# Mutating a minibinder against a DUF4238 protein

The target is a DUF4238 domain-containing protein from Bacillales.

Target sequence: MEKKRGQHYVWRYYLTSWTDDSGNLFCLRNNKLFPVNPKNIAKARDFYRLRNISRHEISIIEQGFIMDYWTEEIQQINKNWINMFTSVFRQKELLEHAGKWDDEKELKLDLIMNNLVEDFHSEIEEATLPYLDSLKSGNIDFLKSENGKFDFMFFLCLQYFRTNMIKNNVLKSFASGSLPISPTLIQNIWSVLYFILATNLAIALSSSSTFRVLMLRNISPVPFITGDQPVINTFADYSVYEEAKELELYYPLSPSLALLITNSNNHNSDQSIFDVQENGVTMYNNLIFNASDEQIYANDVTVLQSFIK

Starting binder: LKFIIMDLIEELEEIAEDDEEDKEEIMELVEKYIELEESGEDDEENLEEAIKIFVQMMWMLLRMLYRKYKKKKKK

Computed backbone of the complex, before any changes:
Amino acid sequence: MEKKRGQHYVWRYYLTSWTDDSGNLFCLRNNKLFPVNPKNIAKARDFYRLRNISRHEISIIEQGFIMDYWTEEIQQINKNWINMFTSVFRQKELLEHAGKWDDEKELKLDLIMNNLVEDFHSEIEEATLPYLDSLKSGNIDFLKSENGKFDFMFFLCLQYFRTNMIKNNVLKSFASGSLPISPTLIQNIWSVLYFILATNLAIALSSSSTFRVLMLRNISPVPFITGDQPVINTFADYSVYEEAKELELYYPLSPSLALLITNSNNHNSDQSIFDVQENGVTMYNNLIFNASDEQIYANDVTVLQSFIK
Amino acid sequence: LKFIIMDLIEELEEIAEDDEEDKEEIMELVEKYIELEESGEDDEENLEEAIKIFVQMMWMLLRMLYRKYKKKKKK
């Protein structure tokens, strides 16, 4: 078993919706356009590698993000993230104290540290594959079941938080903010914290009576694009590093389809599919560009050329 | 990893106490783990499979706890 060093923070299968017959899509990075295979983008070395978290850091997570106003069940879920990601280090401490730690165990720990979170994302992605295929065919029926709805919402919220853009945005928010928690502390706990944030949001969206899932159907010649931040809050301004006051999630599914999770009254409540013309597609593409960290992707170079300075 | 998986199995069984479908899902993962243990040494292939079982148990735990939360919210 080898370390899984190239770790994707955007699901590879999702990106294949923008690929051509050769398996390539177009990437804009640093004002340069080039074809690329999904296996080579939206990834980083050892991106999900675990580190041990101190007792002080655990106390901050629990008091700041778990305990205040969540039910006992939600608190238990979020405490389980802490336990799942720190228990291997507790086992090491016990074996060292007993004089039973050796080089073979150290090698196994190193593999677990590197691969565990990557493998968890792969499990969620595998479970989500039929839901993504269903959405791309225009079918949202799985959202009528509690399990289908939660499973998809958890994937979606995890995709939102697992990226480099959201990590850096949160770190910069604490660096510039008035909160009592230091940016260095947030960076140290991020590997657990983003699971907690994704869990809380997924539960909120799955249990809400006001948020709806809508399909946006592109009837224009301009395709939807995606990027290295594929799930965005349409009310967020990612340049100002402050929490948005409203929530509406946008997730492009292909050049022709996108998903919107919204509580807005701007859409007819009797419809779940809405046609989007060129100015609407361009508006959503601008939001994806503005939310991107380094890269945007499309099935066509022409749409990406409009973002070159 | 063995002790962590055993603790997780105990937690899953406590949470599933009144659901036959959950009990069946847990038993399938427990059987996979028992077969892995009976294969012998912790070699490279066994570690990869142990991580996969642990990850599957983590996913199952999340879904079961959410269902428990939903049941209480209905009451």

All structures and binding effects here come from computation, not experiment.

## Methionine in place of Leu1, alanine in place of Val55

How does the binder respond to these two nonpolar mutations?

Result: The mutant is superior by the score and becomes the parent sequence, which only a superior mutant replaces. The binder's Met1 reaches target Ile112, whereas leucine had no steady contact. Ala55, in the third helix, keeps valine's contacts with target Asp119 and Phe120, while binder Ile51 gains target Leu111 and Asn115. Added hydrophobic contact or a closer fit could be responsible.

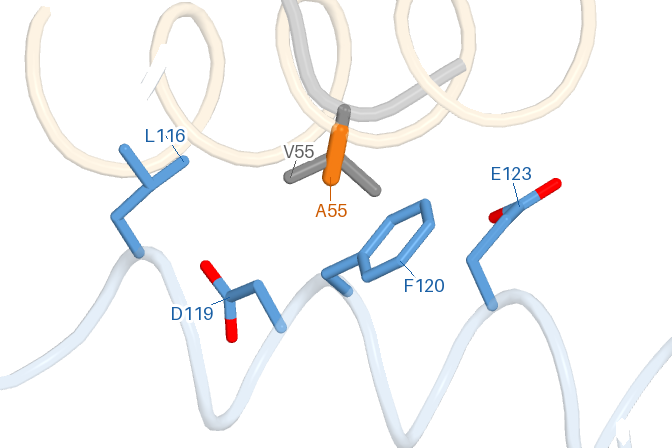
Alanine in place of Val55 near target Asp119 and Phe120, with the old side chain gray, the new one orange and target residues blue. In every panel, a dashed line is a polar contact in that particular model; the discussion ignores those that don't recur across predictions.

## Isoleucine in place of Met1, leucine in place of Ile51

What follows from reshaping two hydrophobic side chains?

Result: These mutations are expected to hurt. Position 1 loses target Ile112. Leu51 retains target Ile112 and Leu116 but gives up Leu111, Asn115 and Asp119, suggesting that shape matters as well as hydrophobicity.

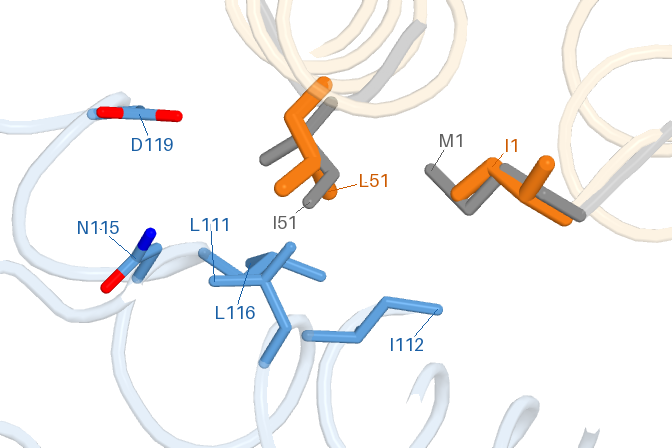
Isoleucine in place of Met1 and leucine in place of Ile51, with target Leu111, Ile112 and Leu116.

## Arginine in place of Glu44, valine in place of Glu48

What happens when the third helix gives up two acids?

Result: The score is essentially unchanged. Position 44 trades target Met1 for target Leu111, and position 48 only grazes the target before and after. Neither charge appears essential.

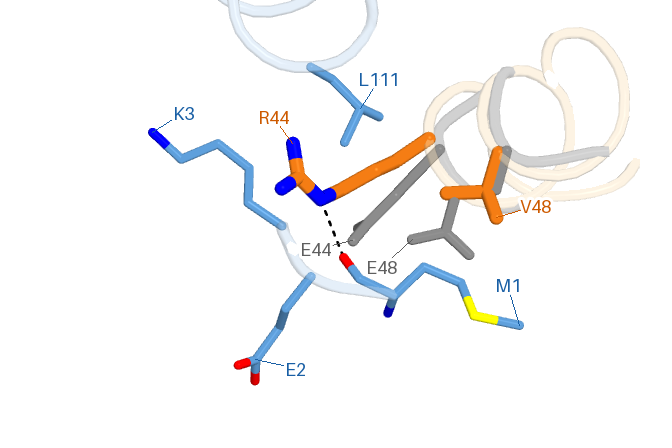
Arginine in place of Glu44 and valine in place of Glu48, with target Met1, Glu2 and Leu111.

## Aspartate in place of Glu11, phenylalanine in place of Leu61

How do a shorter acid and an aromatic ring fare?

Result: This mutant ties with the parent sequence. Asp11, in the first helix, loses glutamate's hydrogen bond to target Asn80. Phe61 keeps target Met84 but also loses Asn80, so contact with that asparagine seems dispensable.

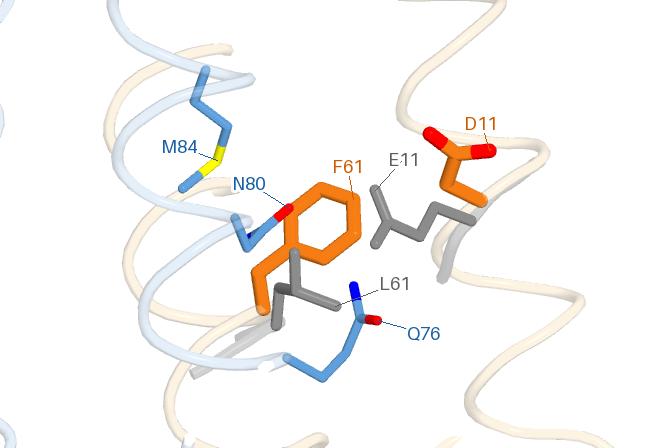
Aspartate in place of Glu11 and phenylalanine in place of Leu61, with target Asn80 and Met84.

## Glutamine in place of Glu44, arginine in place of Ile51

What does this pair of polar residues do?

Result: By the score, the mutant is inferior. Gln44 stays against target Met1 and hydrogen-bonds to its backbone. Arg51 forms a salt bridge with target Asp119, but loses Leu111 and Ile112 and brings positive charge near target Lys4. The bridge probably cannot repay the lost hydrophobic packing.

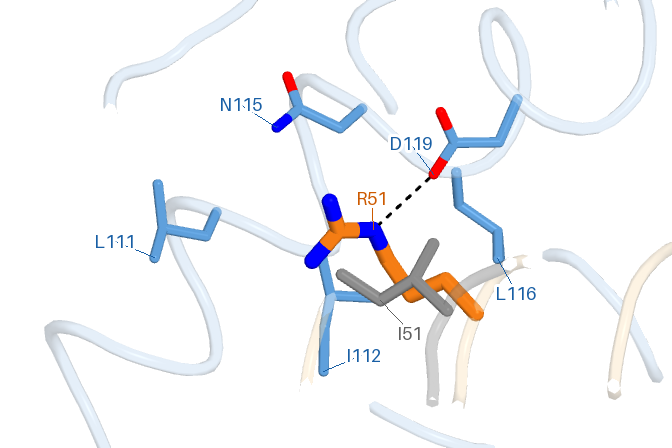
Arginine in place of Ile51, with target Leu111, Ile112 and Asp119.

## Phenylalanine in place of Gln56, tyrosine in place of Arg63

How do two more aromatics affect the third helix?

Result: The pair is expected to hurt badly. Phe56 loses glutamine's contact with target Glu123. Tyr63 touches target Asn147 and exchanges the salt bridge to Asp151 for a hydrogen bond. Bulky rings may suit these acidic surroundings poorly, though their effects cannot be separated.

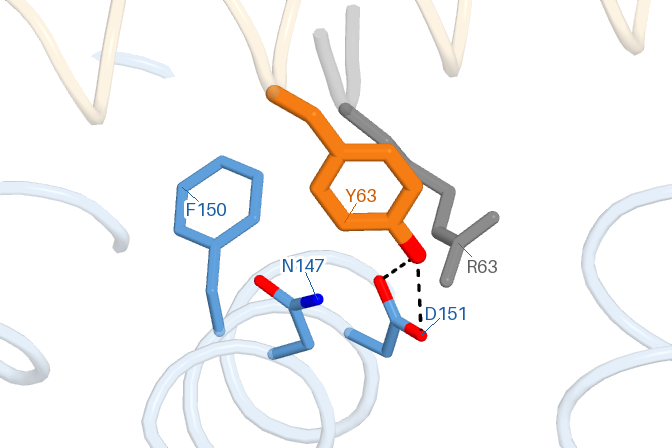
Tyrosine in place of Arg63, with target Asn147, Phe150 and Asp151.

## Valine in place of Ile26, methionine in place of Leu65

What comes of two conservative mutations in different helices?

Result: A superior score makes this the new parent sequence. Position 26, in the second helix, has no steady target contact either way. Met65 lies against target Gln76 and Ile77, as leucine did. Binder Met58 gains target Leu116, while binder Leu61 loses its packing on Asn80 and Met84. Flexible methionine may fit better, but the contacts offer no clear explanation.

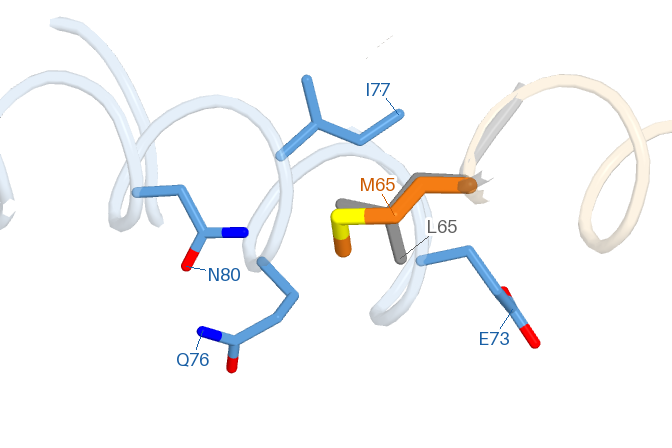
Methionine in place of Leu65, with target Gln76 and Ile77.

## Leucine in place of Glu48, glutamine in place of Leu61

What if one position turns nonpolar and another polar?

Result: No real change is predicted. Leu48, like glutamate, only brushes the target. Gln61 hydrogen-bonds to target Asn80, which leucine grazed, and touches Met84. The new bond may merely replace one to water.

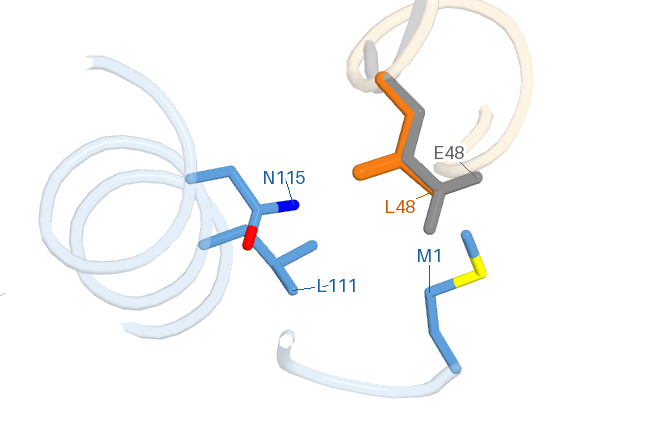
Leucine in place of Glu48, with target Leu111 and Asn115.

## Leucine in place of Glu48, tyrosine in place of Phe54

How does an added hydroxyl fare alongside Leu48?

Result: The mutant scores about level with the parent sequence. Leu48 remains peripheral. Tyr54 keeps target Leu116 and swaps packing on Met84 for a hydrogen bond to its backbone, apparently an even trade.

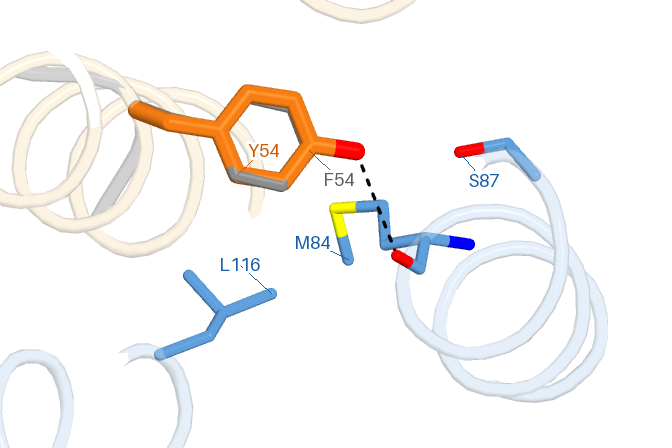
Tyrosine in place of Phe54, with target Met84 and Leu116.

## Glutamine in place of Leu12, leucine in place of Glu48

What happens when Leu48 accompanies a first-helix mutation?

Result: This combination is expected to hurt, for reasons the contacts leave open. Position 12 has no steady target contact in either form, and position 48 still has very little. Since both earlier Leu48 mutants held level, suspicion falls on Gln12, which may weaken the binder's own helix packing.

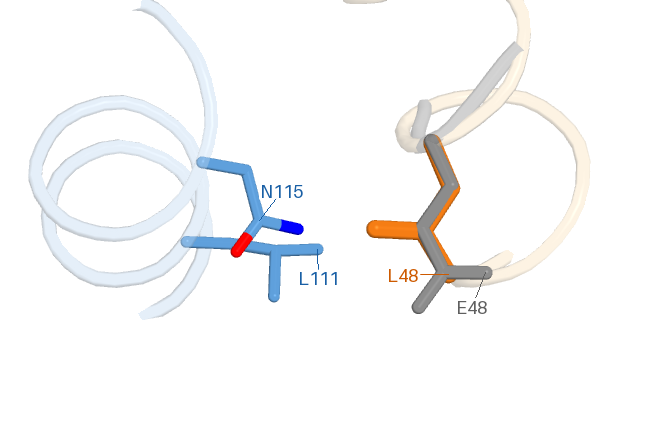
Leucine in place of Glu48, with target Leu111 and Asn115.

## Asparagine in place of Phe3, tyrosine in place of Lys72

What follows from mutating both ends of the binder?

Result: The mutant is far inferior by the score. Asn3 loses the ring's contact with target Gln91, and Tyr72 loses the salt bridge to target Glu73. The binder shifts, with its Met1 leaving target Ile112 and its Ile4 leaving target Ser87 and Val88. Either mutated position may help fix the orientation.

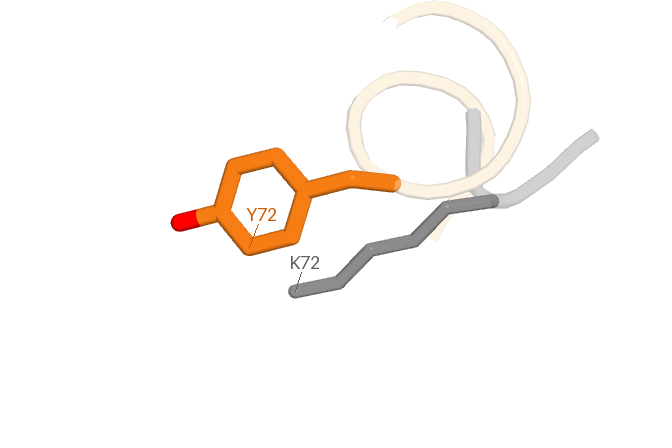
Tyrosine in place of Lys72, with the old binder overlaid on the new pose and no target residue near enough to draw.

## Glutamine in place of Arg63, glutamine in place of Lys73

What is the effect of removing two positive charges?

Result: Predicted binding stays about the same. Gln63 replaces the salt bridge to target Asp151 with a hydrogen bond, and Gln73 loses only a glancing contact with target Ser207. The earlier drop with Phe56 and Tyr63 is therefore unlikely to reflect the missing bridge alone.

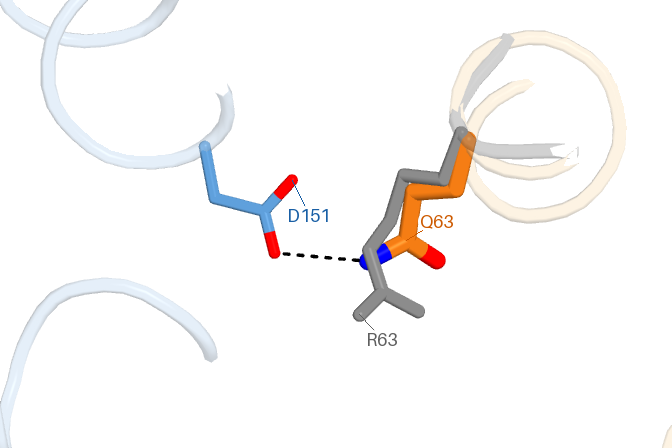
Glutamine in place of Arg63, with target Asp151.

## Phenylalanine in place of Glu11, methionine in place of Glu48

How do hydrophobic residues fare at these acidic positions?

Result: The mutations are expected neither to help nor to hurt. Phe11 gives up the hydrogen bond to target Asn80 and only skims it and Gln76. Met48 makes fuller contact with target Leu111, perhaps too exposed to matter.

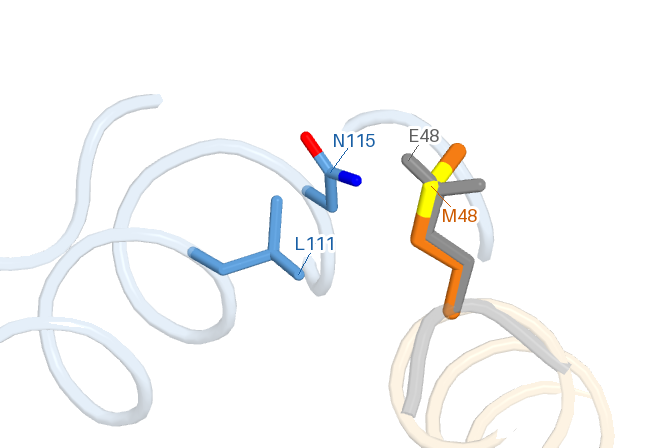
Methionine in place of Glu48, with target Leu111 and Asn115.

## Asparagine in place of Ile51, serine in place of Ala55

What do small polar residues do one helical turn apart?

Result: The score marks this mutant as inferior. Asn51 loses target Leu111 and Ile112 and only grazes Asn115 and Leu116. Ser55 trades target Asp119 for Glu123 and hydrogen-bonds to the backbone of Phe120. Lost packing at position 51 is a plausible cause, as with leucine and arginine there.

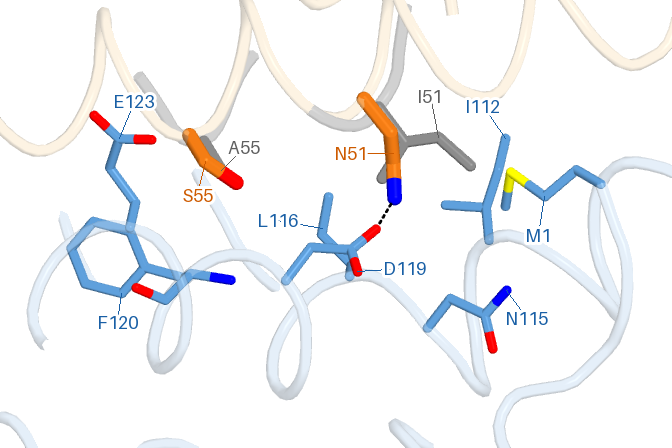
Asparagine in place of Ile51 and serine in place of Ala55, with target Ile112, Leu116 and Phe120.

## Tryptophan in place of Leu47, aspartate in place of Tyr66

What if the third helix gains one ring and loses another?

Result: The mutations are expected to hurt greatly. Trp47 keeps target Ile112 but leaves Lys108 and Leu111 for Gln91, Leu95, Trp101 and Leu109. Asp66 keeps target Phe150, loses Ile203 and hydrogen-bonds to Ser206. The binder shifts, and its Asp42 loses a salt bridge to target Lys108. Tryptophan's bulk or aspartate's charge on a hydrophobic patch could be to blame.

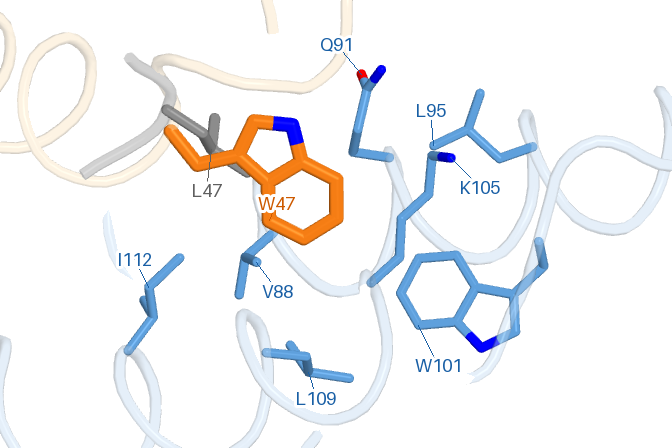
Tryptophan in place of Leu47, with the old binder overlaid on the new pose, near target Leu95, Trp101 and Ile112.

## Arginine in place of Glu48, histidine in place of Lys74

How does the binder respond to rearranged charges?

Result: The score hardly moves. Arg48, where glutamate made little contact, bridges to target Glu2 and touches Leu111. His74 turns the salt bridge with target Glu146 into a hydrogen bond. Surrounding water may blunt both changes.

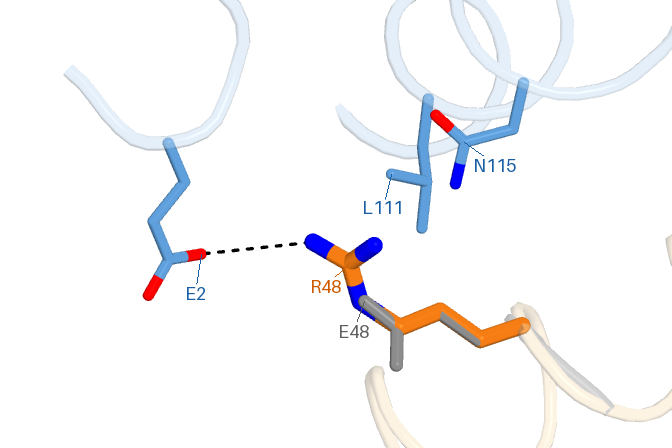
Arginine in place of Glu48, with target Glu2 and Leu111.

## The best design and what the predictions favor

The best design carries Met1, Val26, Ala55 and Met65. It is far superior to the start by the score, and its interface is predicted with confidence.

Final binder: MKFIIMDLIEELEEIAEDDEEDKEEVMELVEKYIELEESGEDDEENLEEAIKIFAQMMWMLLRMMYRKYKKKKKK

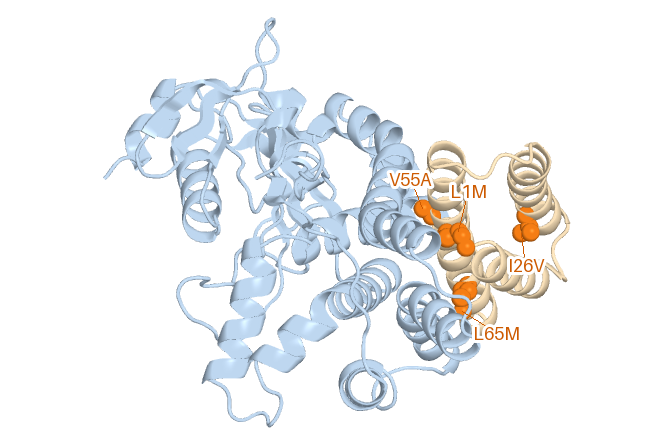
The final complex, with the target pale blue, the binder pale orange and the mutated side chains as orange spheres.

The predictions favor a largely hydrophobic third helix. Binder Leu47 and Ile51 cover the target's Leu111 and Ile112, with Met1 also on Ile112 and a small Ala55 against target Phe120. Binder Phe54, Met58, Trp59 and Leu62 span the surface from target Met84 to Phe154, though the last three are never mutated. Binder Met65 and Tyr66 continue onto target Ile77 and Phe150.

Mutations come in pairs, so individual roles remain inferences. The modelled results favor keeping binder Phe3 by target Gln91, Lys72 by target Glu73, and Leu12 in the first helix. Binder positions 11, 44, 48 and 61 tolerate varied side chains, while 63 and 74 accept either a salt bridge or, with glutamine and histidine respectively, a hydrogen bond. The predictions argue against replacing Ile51, pairing aromatics at 56 and 63, or combining a bulky residue at 47 with an acid at 66.